# Tuning a nanobody against a DUF2795 protein

The surface covered by this nanobody was mostly helical, a strip of hydrophobic side chains bordered by acidic residues and arginines. It belonged to a DUF2795 domain-containing protein from Actinomycetota. All structures and binding changes described here were predicted by computer, and none was observed experimentally.

Target sequence: MEYGSFRAEEFGDLQRLIDGLFYDRHAIDRLDLIVQAEILDLAPDLMEIVNLLPPGYYDRQSLCDQLNSALAAHGWGAVYGTVE

Starting nanobody: EVQLVESGGGVVQPGGSLRLSCAASGFTFSDYRTYWYRQAAGIERELIAAILKGGIIDYVDSVKGRFTISRDNSENTMYLQMNSLRAEDTGLYYCARLNPDAAHERYVGEGHFSWGQGTLVTVSS

Co-folded model of the target and the binder:
Amino acid sequence: MEYGSFRAEEFGDLQRLIDGLFYDRHAIDRLDLIVQAEILDLAPDLMEIVNLLPPGYYDRQSLCDQLNSALAAHGWGAVYGTVE
Amino acid sequence: EVQLVESGGGVVQPGGSLRLSCAASGFTFSDYRTYWYRQAAGIERELIAAILKGGIIDYVDSVKGRFTISRDNSENTMYLQMNSLRAEDTGLYYCARLNPDAAHERYVGEGHFSWGQGTLVTVSS
């Protein structure tokens, strides 16, 4: 029973992306986020989650809320955790 | 030596169109992720269009439906077709290529790109 094609290590890459993005900024646009995630070669299932984000600017909390909602909708949050 | 040269900027009325070009030397566009950015006075550069891995194209929301990014591999040139231009589109437009070493970073900043000098677009009545 597979909930996605990524491992726990690859899920940690999503948290590291978020941490890196908000080290020196307060908000990020969806396109900037997609480009950063794509450059970092995020696992395909995680990239799908990022691609589901609606248009807009995100601060850290709002980005995490949206990503966690998308993870939960795919049944992945309980298995792999959440971002913060 | 990698070089990117933007051209095609100018003064245009609102509602008008411009086609920007980015001629590349020292690399082949089809082998790289490539981007258009713009910068209005007093503001940081804004990413507006990207050609991602596998040729996937995406845009910032404010230009979707009005701007089209493309590449002509036979001319080793990237383009930005800008239609329905607005005053807020005024700025210096840059093309950029992601450098090969950037794929090893946790996140990527301006120093991880090769940049052109920019071409100025002014939208005014």

Residues are numbered sequentially along each chain, without an antibody numbering scheme. Initially, the nanobody's framework lay over target Leu31, Asp32 and Val35, while its three binding loops, CDR1 to CDR3, gathered around target Glu38 and Ile39. Each candidate added one mutation to the incumbent, the best design so far, and was compared with it.

## p.Arg106Asp

The CDR3 mutation p.Arg106Asp left predicted affinity essentially unchanged. The binder's arginine had sat near target Arg16, positive against positive, whereas aspartate only grazed it. Reversing the charge was apparently not enough to help, and the starting design stayed.

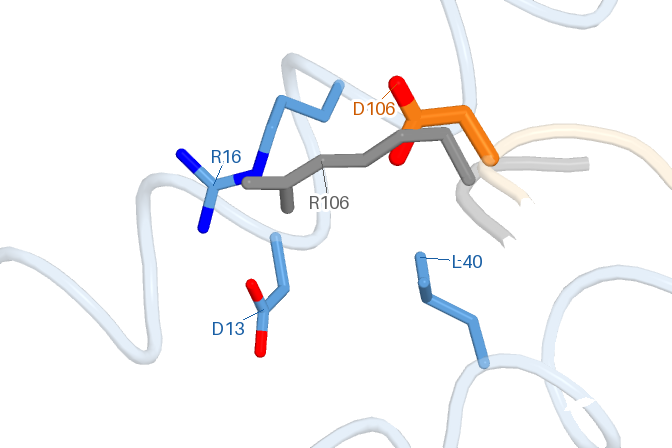
The p.Arg106Asp site, with the old side chain in gray, the new one in orange, and target Asp13, Arg16 and Leu40 in blue. Here and below, any dashes link polar atoms that lie close in one sampled model; the text goes by what most predictions agree on, which may be fewer bonds.

## p.Arg33Lys

In CDR1, p.Arg33Lys brought a large predicted loss. Binder Arg33 had rested against target Glu38 and Ile39, forming a salt bridge with the glutamate. Lysine kept the charge, but the candidate could not be placed reliably, suggesting that arginine's reach and flat, hydrogen-bonding tip mattered too.

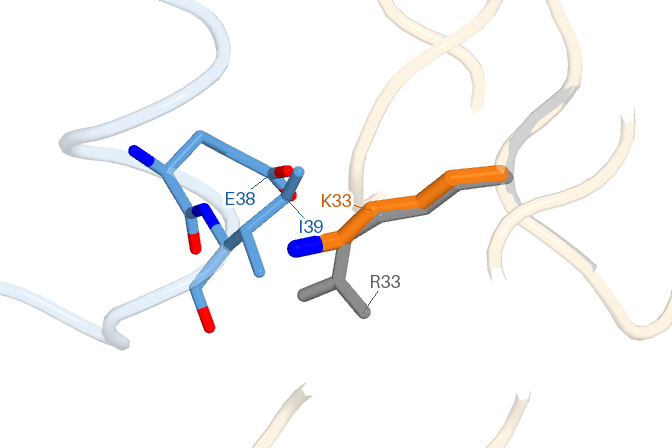
The p.Arg33Lys variant laid onto the incumbent's pose, beside target Glu38 and Ile39.

## p.Arg33Tyr

With p.Arg33Tyr, the candidate ranked far lower. Its binding geometry was uncertain, but a neutral ring could not have reproduced arginine's salt bridge to target Glu38, even if it covered some of Ile39.

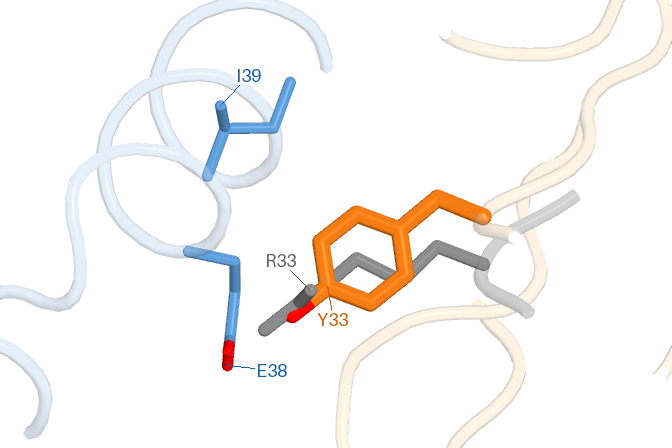
Target Glu38 and Ile39 beside p.Arg33Tyr.

## p.Arg33His

Predicted affinity fell sharply with p.Arg33His, and no dependable arrangement of the complex emerged. Histidine, shorter than arginine and usually uncharged, was probably a poor partner for target Glu38.

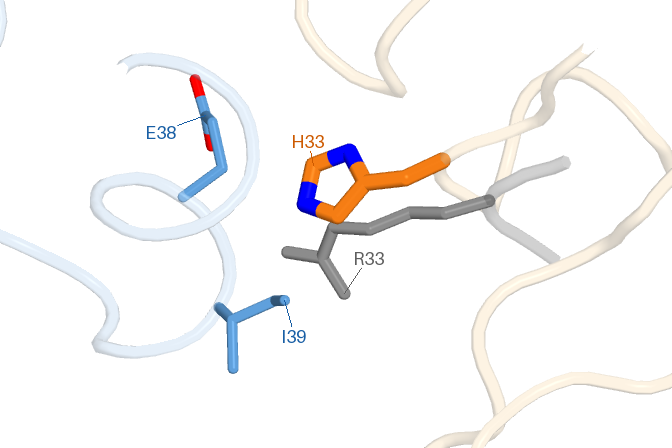
A close-up of p.Arg33His with target Glu38 and Ile39.

## p.Lys53His

The CDR2 mutation p.Lys53His came out behind in the prediction. Binder Lys53 had made a backbone hydrogen bond with target Glu38 and a salt bridge with Asp41. Histidine's contacts were unresolved, though losing a positive charge beside this acidic edge was a plausible cost.

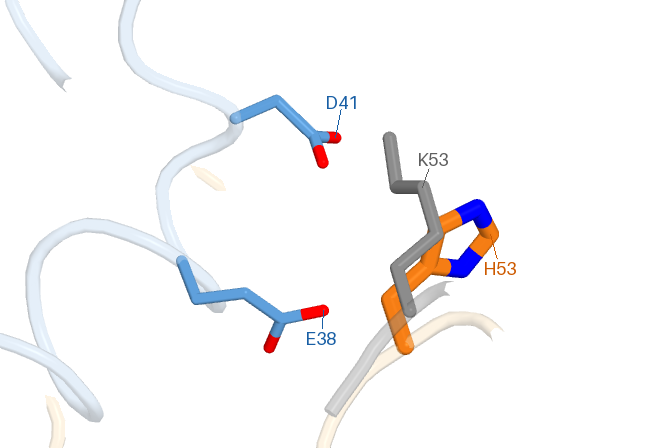
The p.Lys53His site with target Glu38 and Asp41.

## p.Val108Tyr

A large predicted loss followed p.Val108Tyr in CDR3. Valine had lain against target Ile39, with a backbone hydrogen bond to Gln36. The much larger tyrosine may not have fitted there, although the modelled complex was too uncertain to show it.

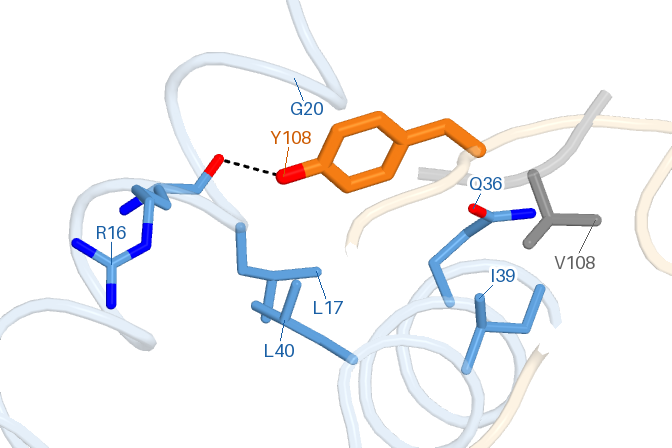
The p.Val108Tyr site among target residues including Gln36, Ile39 and Leu40.

## p.Tyr107Gln

Next door, p.Tyr107Gln ranked lower. The binder's tyrosine had covered target Gly20, where the absence of a side chain could let a ring lie close to the helix. Glutamine offered no comparable face, and its placement remained doubtful.

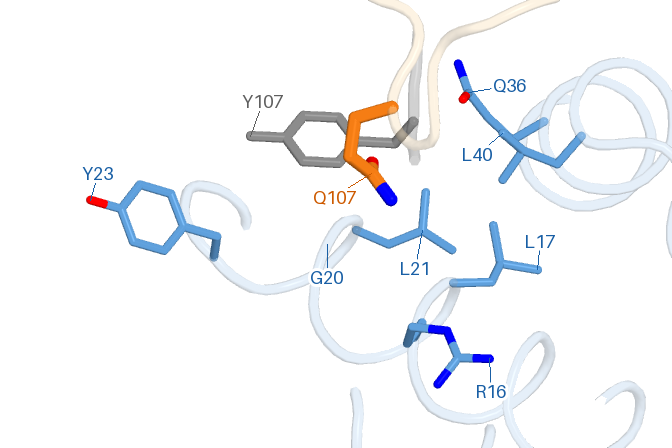
A view of p.Tyr107Gln with target residues including Gly20 and Tyr23.

## p.Arg33Asn

Back in CDR1, p.Arg33Asn came out far behind in the prediction. No trustworthy binding mode emerged, but short, neutral asparagine presumably lacked both the reach and the charge that had paired arginine with target Glu38.

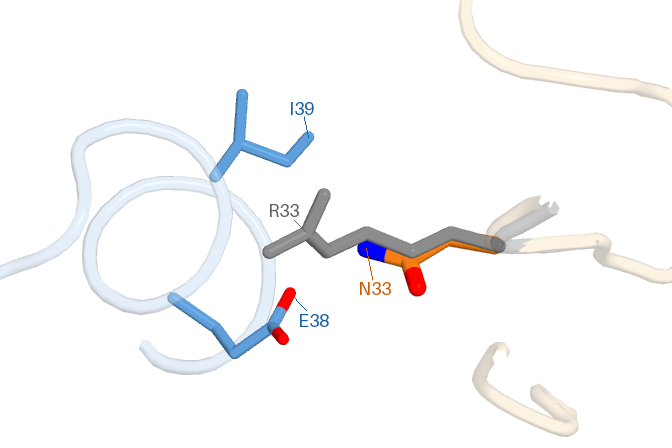
The p.Arg33Asn variant overlaid on the incumbent's pose, with target Glu38 and Ile39.

## p.Val108Gln

Predicted affinity fell with p.Val108Gln. A flexible, polar side chain replaced the compact valine that had met target Ile39. The new contacts could not be established, so a poorer hydrophobic match was only a likely explanation.

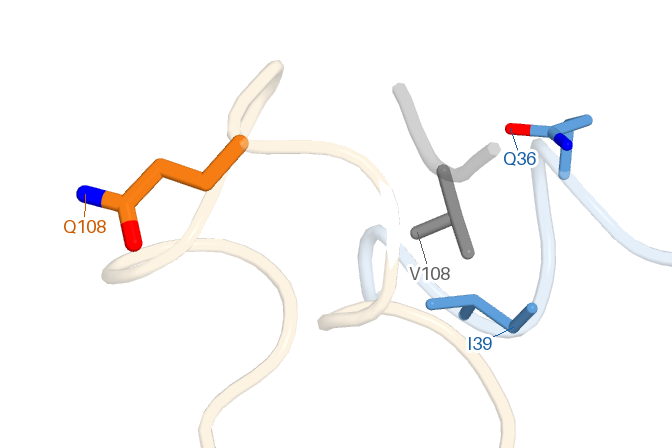
The p.Val108Gln variant superimposed on the incumbent's pose, near target Gln36 and Ile39.

## p.Tyr107Lys

The mutation p.Tyr107Lys produced a predicted loss, and the complex was poorly defined. Like glutamine, lysine removed the ring over target Gly20, which pointed to a preference for a broad aromatic surface there.

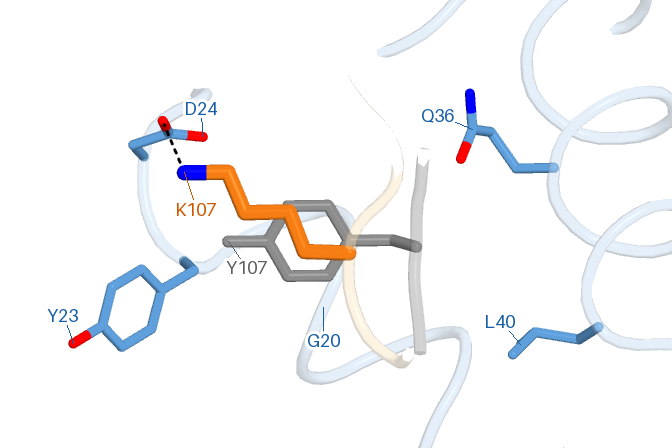
Target residues including Gly20, Tyr23 and Asp24 around p.Tyr107Lys.

## p.Asp58Tyr

In CDR2, p.Asp58Tyr ranked lower, leaving the starting design as the incumbent. Aspartate had formed a salt bridge with target Arg30 and touched Leu31. Tyrosine's position was uncertain, but its extra hydrophobic surface apparently did not compensate for the missing charge.

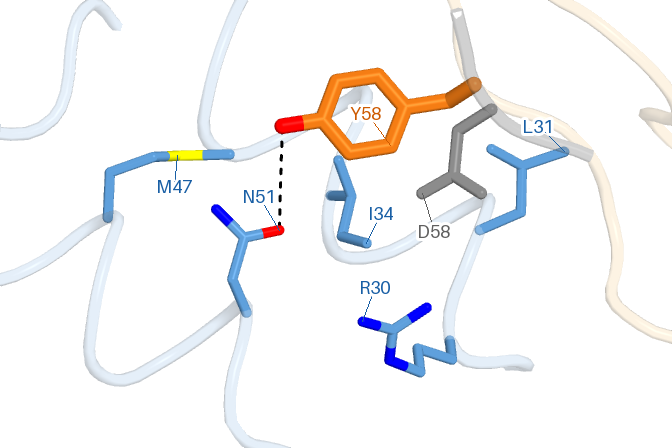
The p.Asp58Tyr site with target residues including Arg30, Leu31 and Ile34.

## p.Arg106Tyr

The mutation p.Arg106Tyr gave a predicted gain, and this candidate became the incumbent. Where arginine had faced a like charge, tyrosine hydrogen-bonded to target Asp13 and Arg16 and nestled against both, as well as Leu40.

Its CDR3 neighbours gained contacts too. Binder His104 formed a hydrogen bond between its backbone and that of target Ile39 and leaned on Asp41, while binder Tyr107 met target Tyr23. The ring may have helped seat the whole loop.

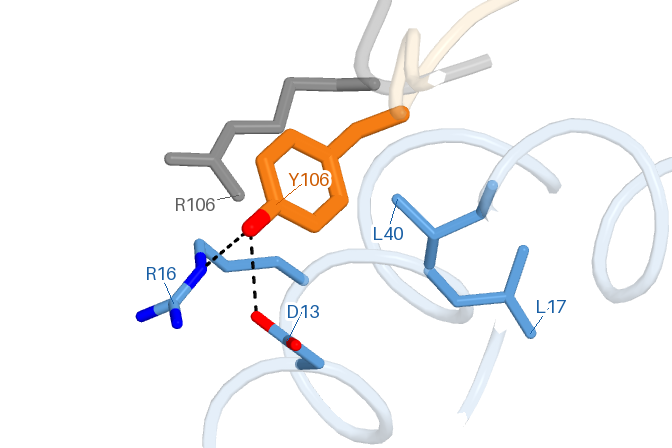
A close-up of p.Arg106Tyr with target Asp13, Arg16, Leu17 and Leu40.

## p.Tyr106Phe

The candidate carrying p.Tyr106Phe ranked about level, so tyrosine stayed. Phenylalanine still lay against target Asp13, Arg16 and Leu40 but lacked tyrosine's hydrogen bonds, and binder Val108 lost its backbone bond to target Gln36. That these losses cost so little suggested that the ring supplied most of the benefit.

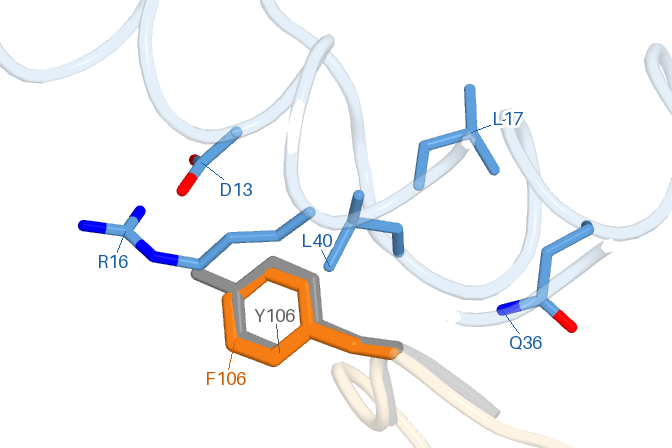
The p.Tyr106Phe site with target residues including Asp13, Arg16, Gln36 and Leu40.

## p.Tyr59Leu

Predicted affinity fell with p.Tyr59Leu in CDR2. Both side chains only brushed target Leu31, so local contacts did not explain the result. Elsewhere, binder Tyr107 lost contact with target Tyr23, possibly reflecting a shift in how the nanobody sat.

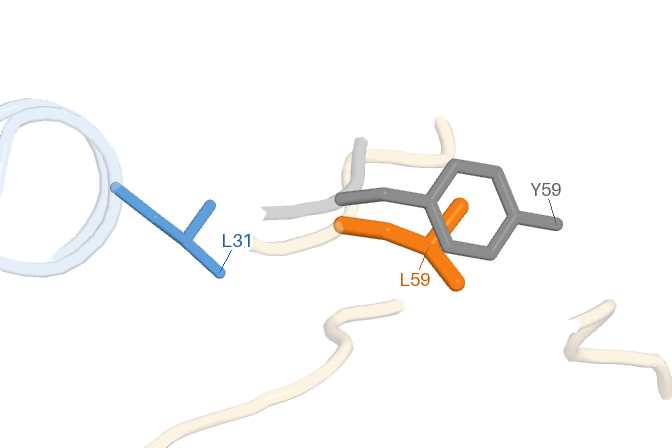
Target Leu31 beside p.Tyr59Leu.

## p.Val108Ser

With p.Val108Ser, the candidate ranked far lower. In the incumbent, valine pressed against target Gln36 and Ile39 and kept its backbone bond to Gln36. Small, polar serine probably could not supply that packing, though no reliable structure was available to confirm this.

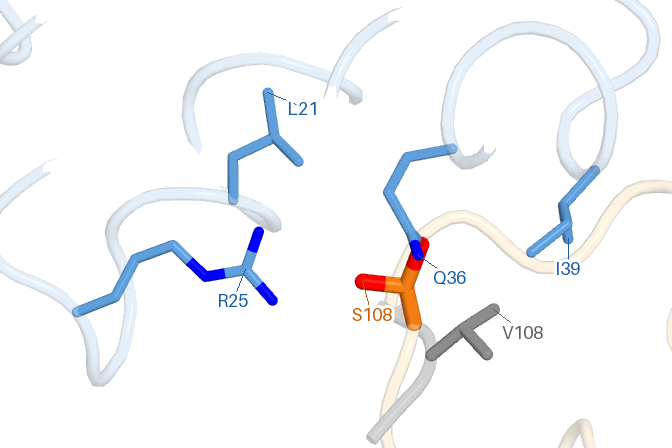
A view of p.Val108Ser with target Leu21, Arg25, Gln36 and Ile39.

## p.Ala103Ile

Predicted affinity rose with p.Ala103Ile in CDR3, and the mutation was carried forward alongside Tyr106. Isoleucine, like alanine, made only glancing contact with target Ile39, so the contacts left the gain unexplained. A branched side chain might have steadied the loop.

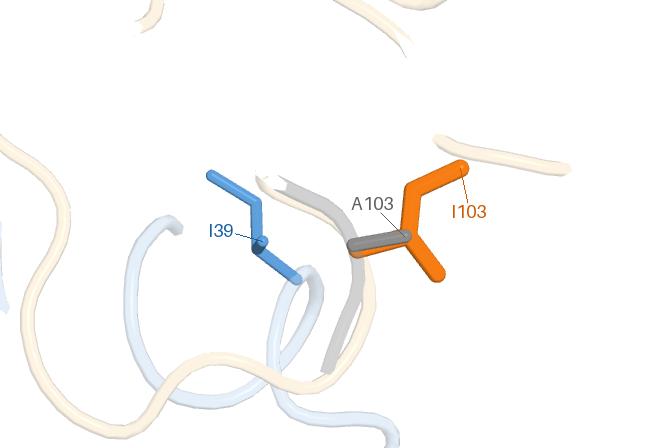
The p.Ala103Ile site next to target Ile39.

## p.Tyr106Arg

The reversion p.Tyr106Arg came out behind in the prediction and was not kept. Arginine still touched target Arg16, but the hydrogen bonds and the packing against Asp13 and Leu40 were gone. The preference for a ring thus appeared to hold with binder Ile103 present.

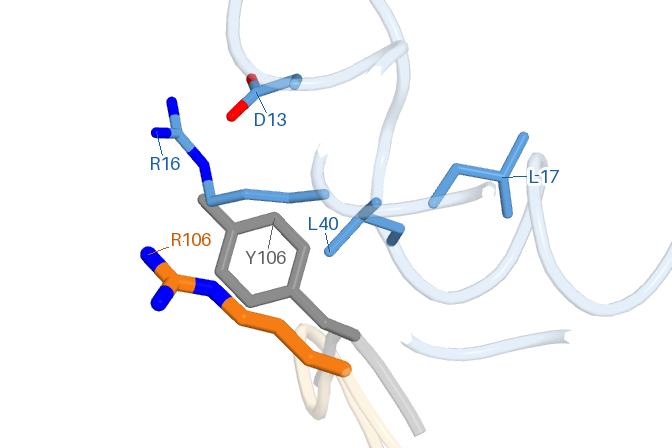
Target Asp13, Arg16, Leu17 and Leu40 around p.Tyr106Arg.

## The design with p.Ala103Ile and p.Arg106Tyr

The best design of the series combined p.Ala103Ile and p.Arg106Tyr. It ranked far higher than the start, and its interface was predicted with moderate confidence.

Final nanobody: EVQLVESGGGVVQPGGSLRLSCAASGFTFSDYRTYWYRQAAGIERELIAAILKGGIIDYVDSVKGRFTISRDNSENTMYLQMNSLRAEDTGLYYCARLNPDAIHEYYVGEGHFSWGQGTLVTVSS

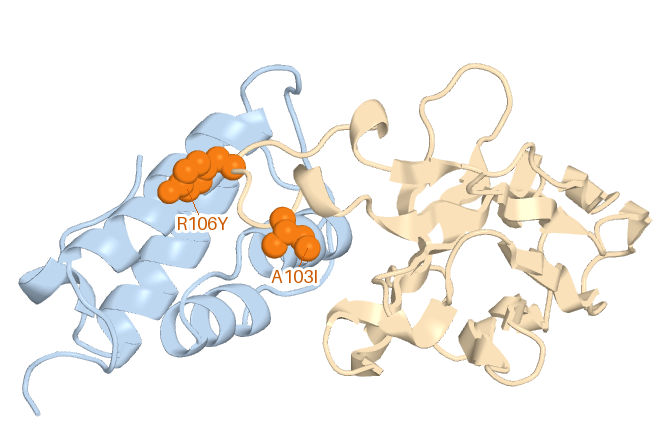
The whole final complex, with the target in pale blue, the binder in pale orange, and binder Ile103 and Tyr106 as orange spheres.

## What the predictions favored

The predictions favored complementary charges around the target's hydrophobic strip. Binder position 33 called for arginine against target Glu38, and every replacement tried, even lysine, brought a large predicted loss. Binder Asp58, opposite target Arg30, was preferred to tyrosine. Binder Lys53 was preferred to histidine, although its salt bridge was absent from the final model. Binder Tyr35, Leu47 and Leu98 covered the strip itself but were never varied.

In CDR3, shape seemed to count for more than charge. The predictions favored an aromatic ring at 106 against target Asp13, Arg16 and Leu40, tyrosine at 107 over target Gly20, and compact, hydrophobic valine at 108 beside target Ile39. Binder Ile103 and, in CDR2, Tyr59 were also preferred despite scant direct contact. By these predictions, the changes to avoid were giving up the charge pairs, trading the CDR3 rings for flexible polar side chains, and putting a bulky or polar residue at 108.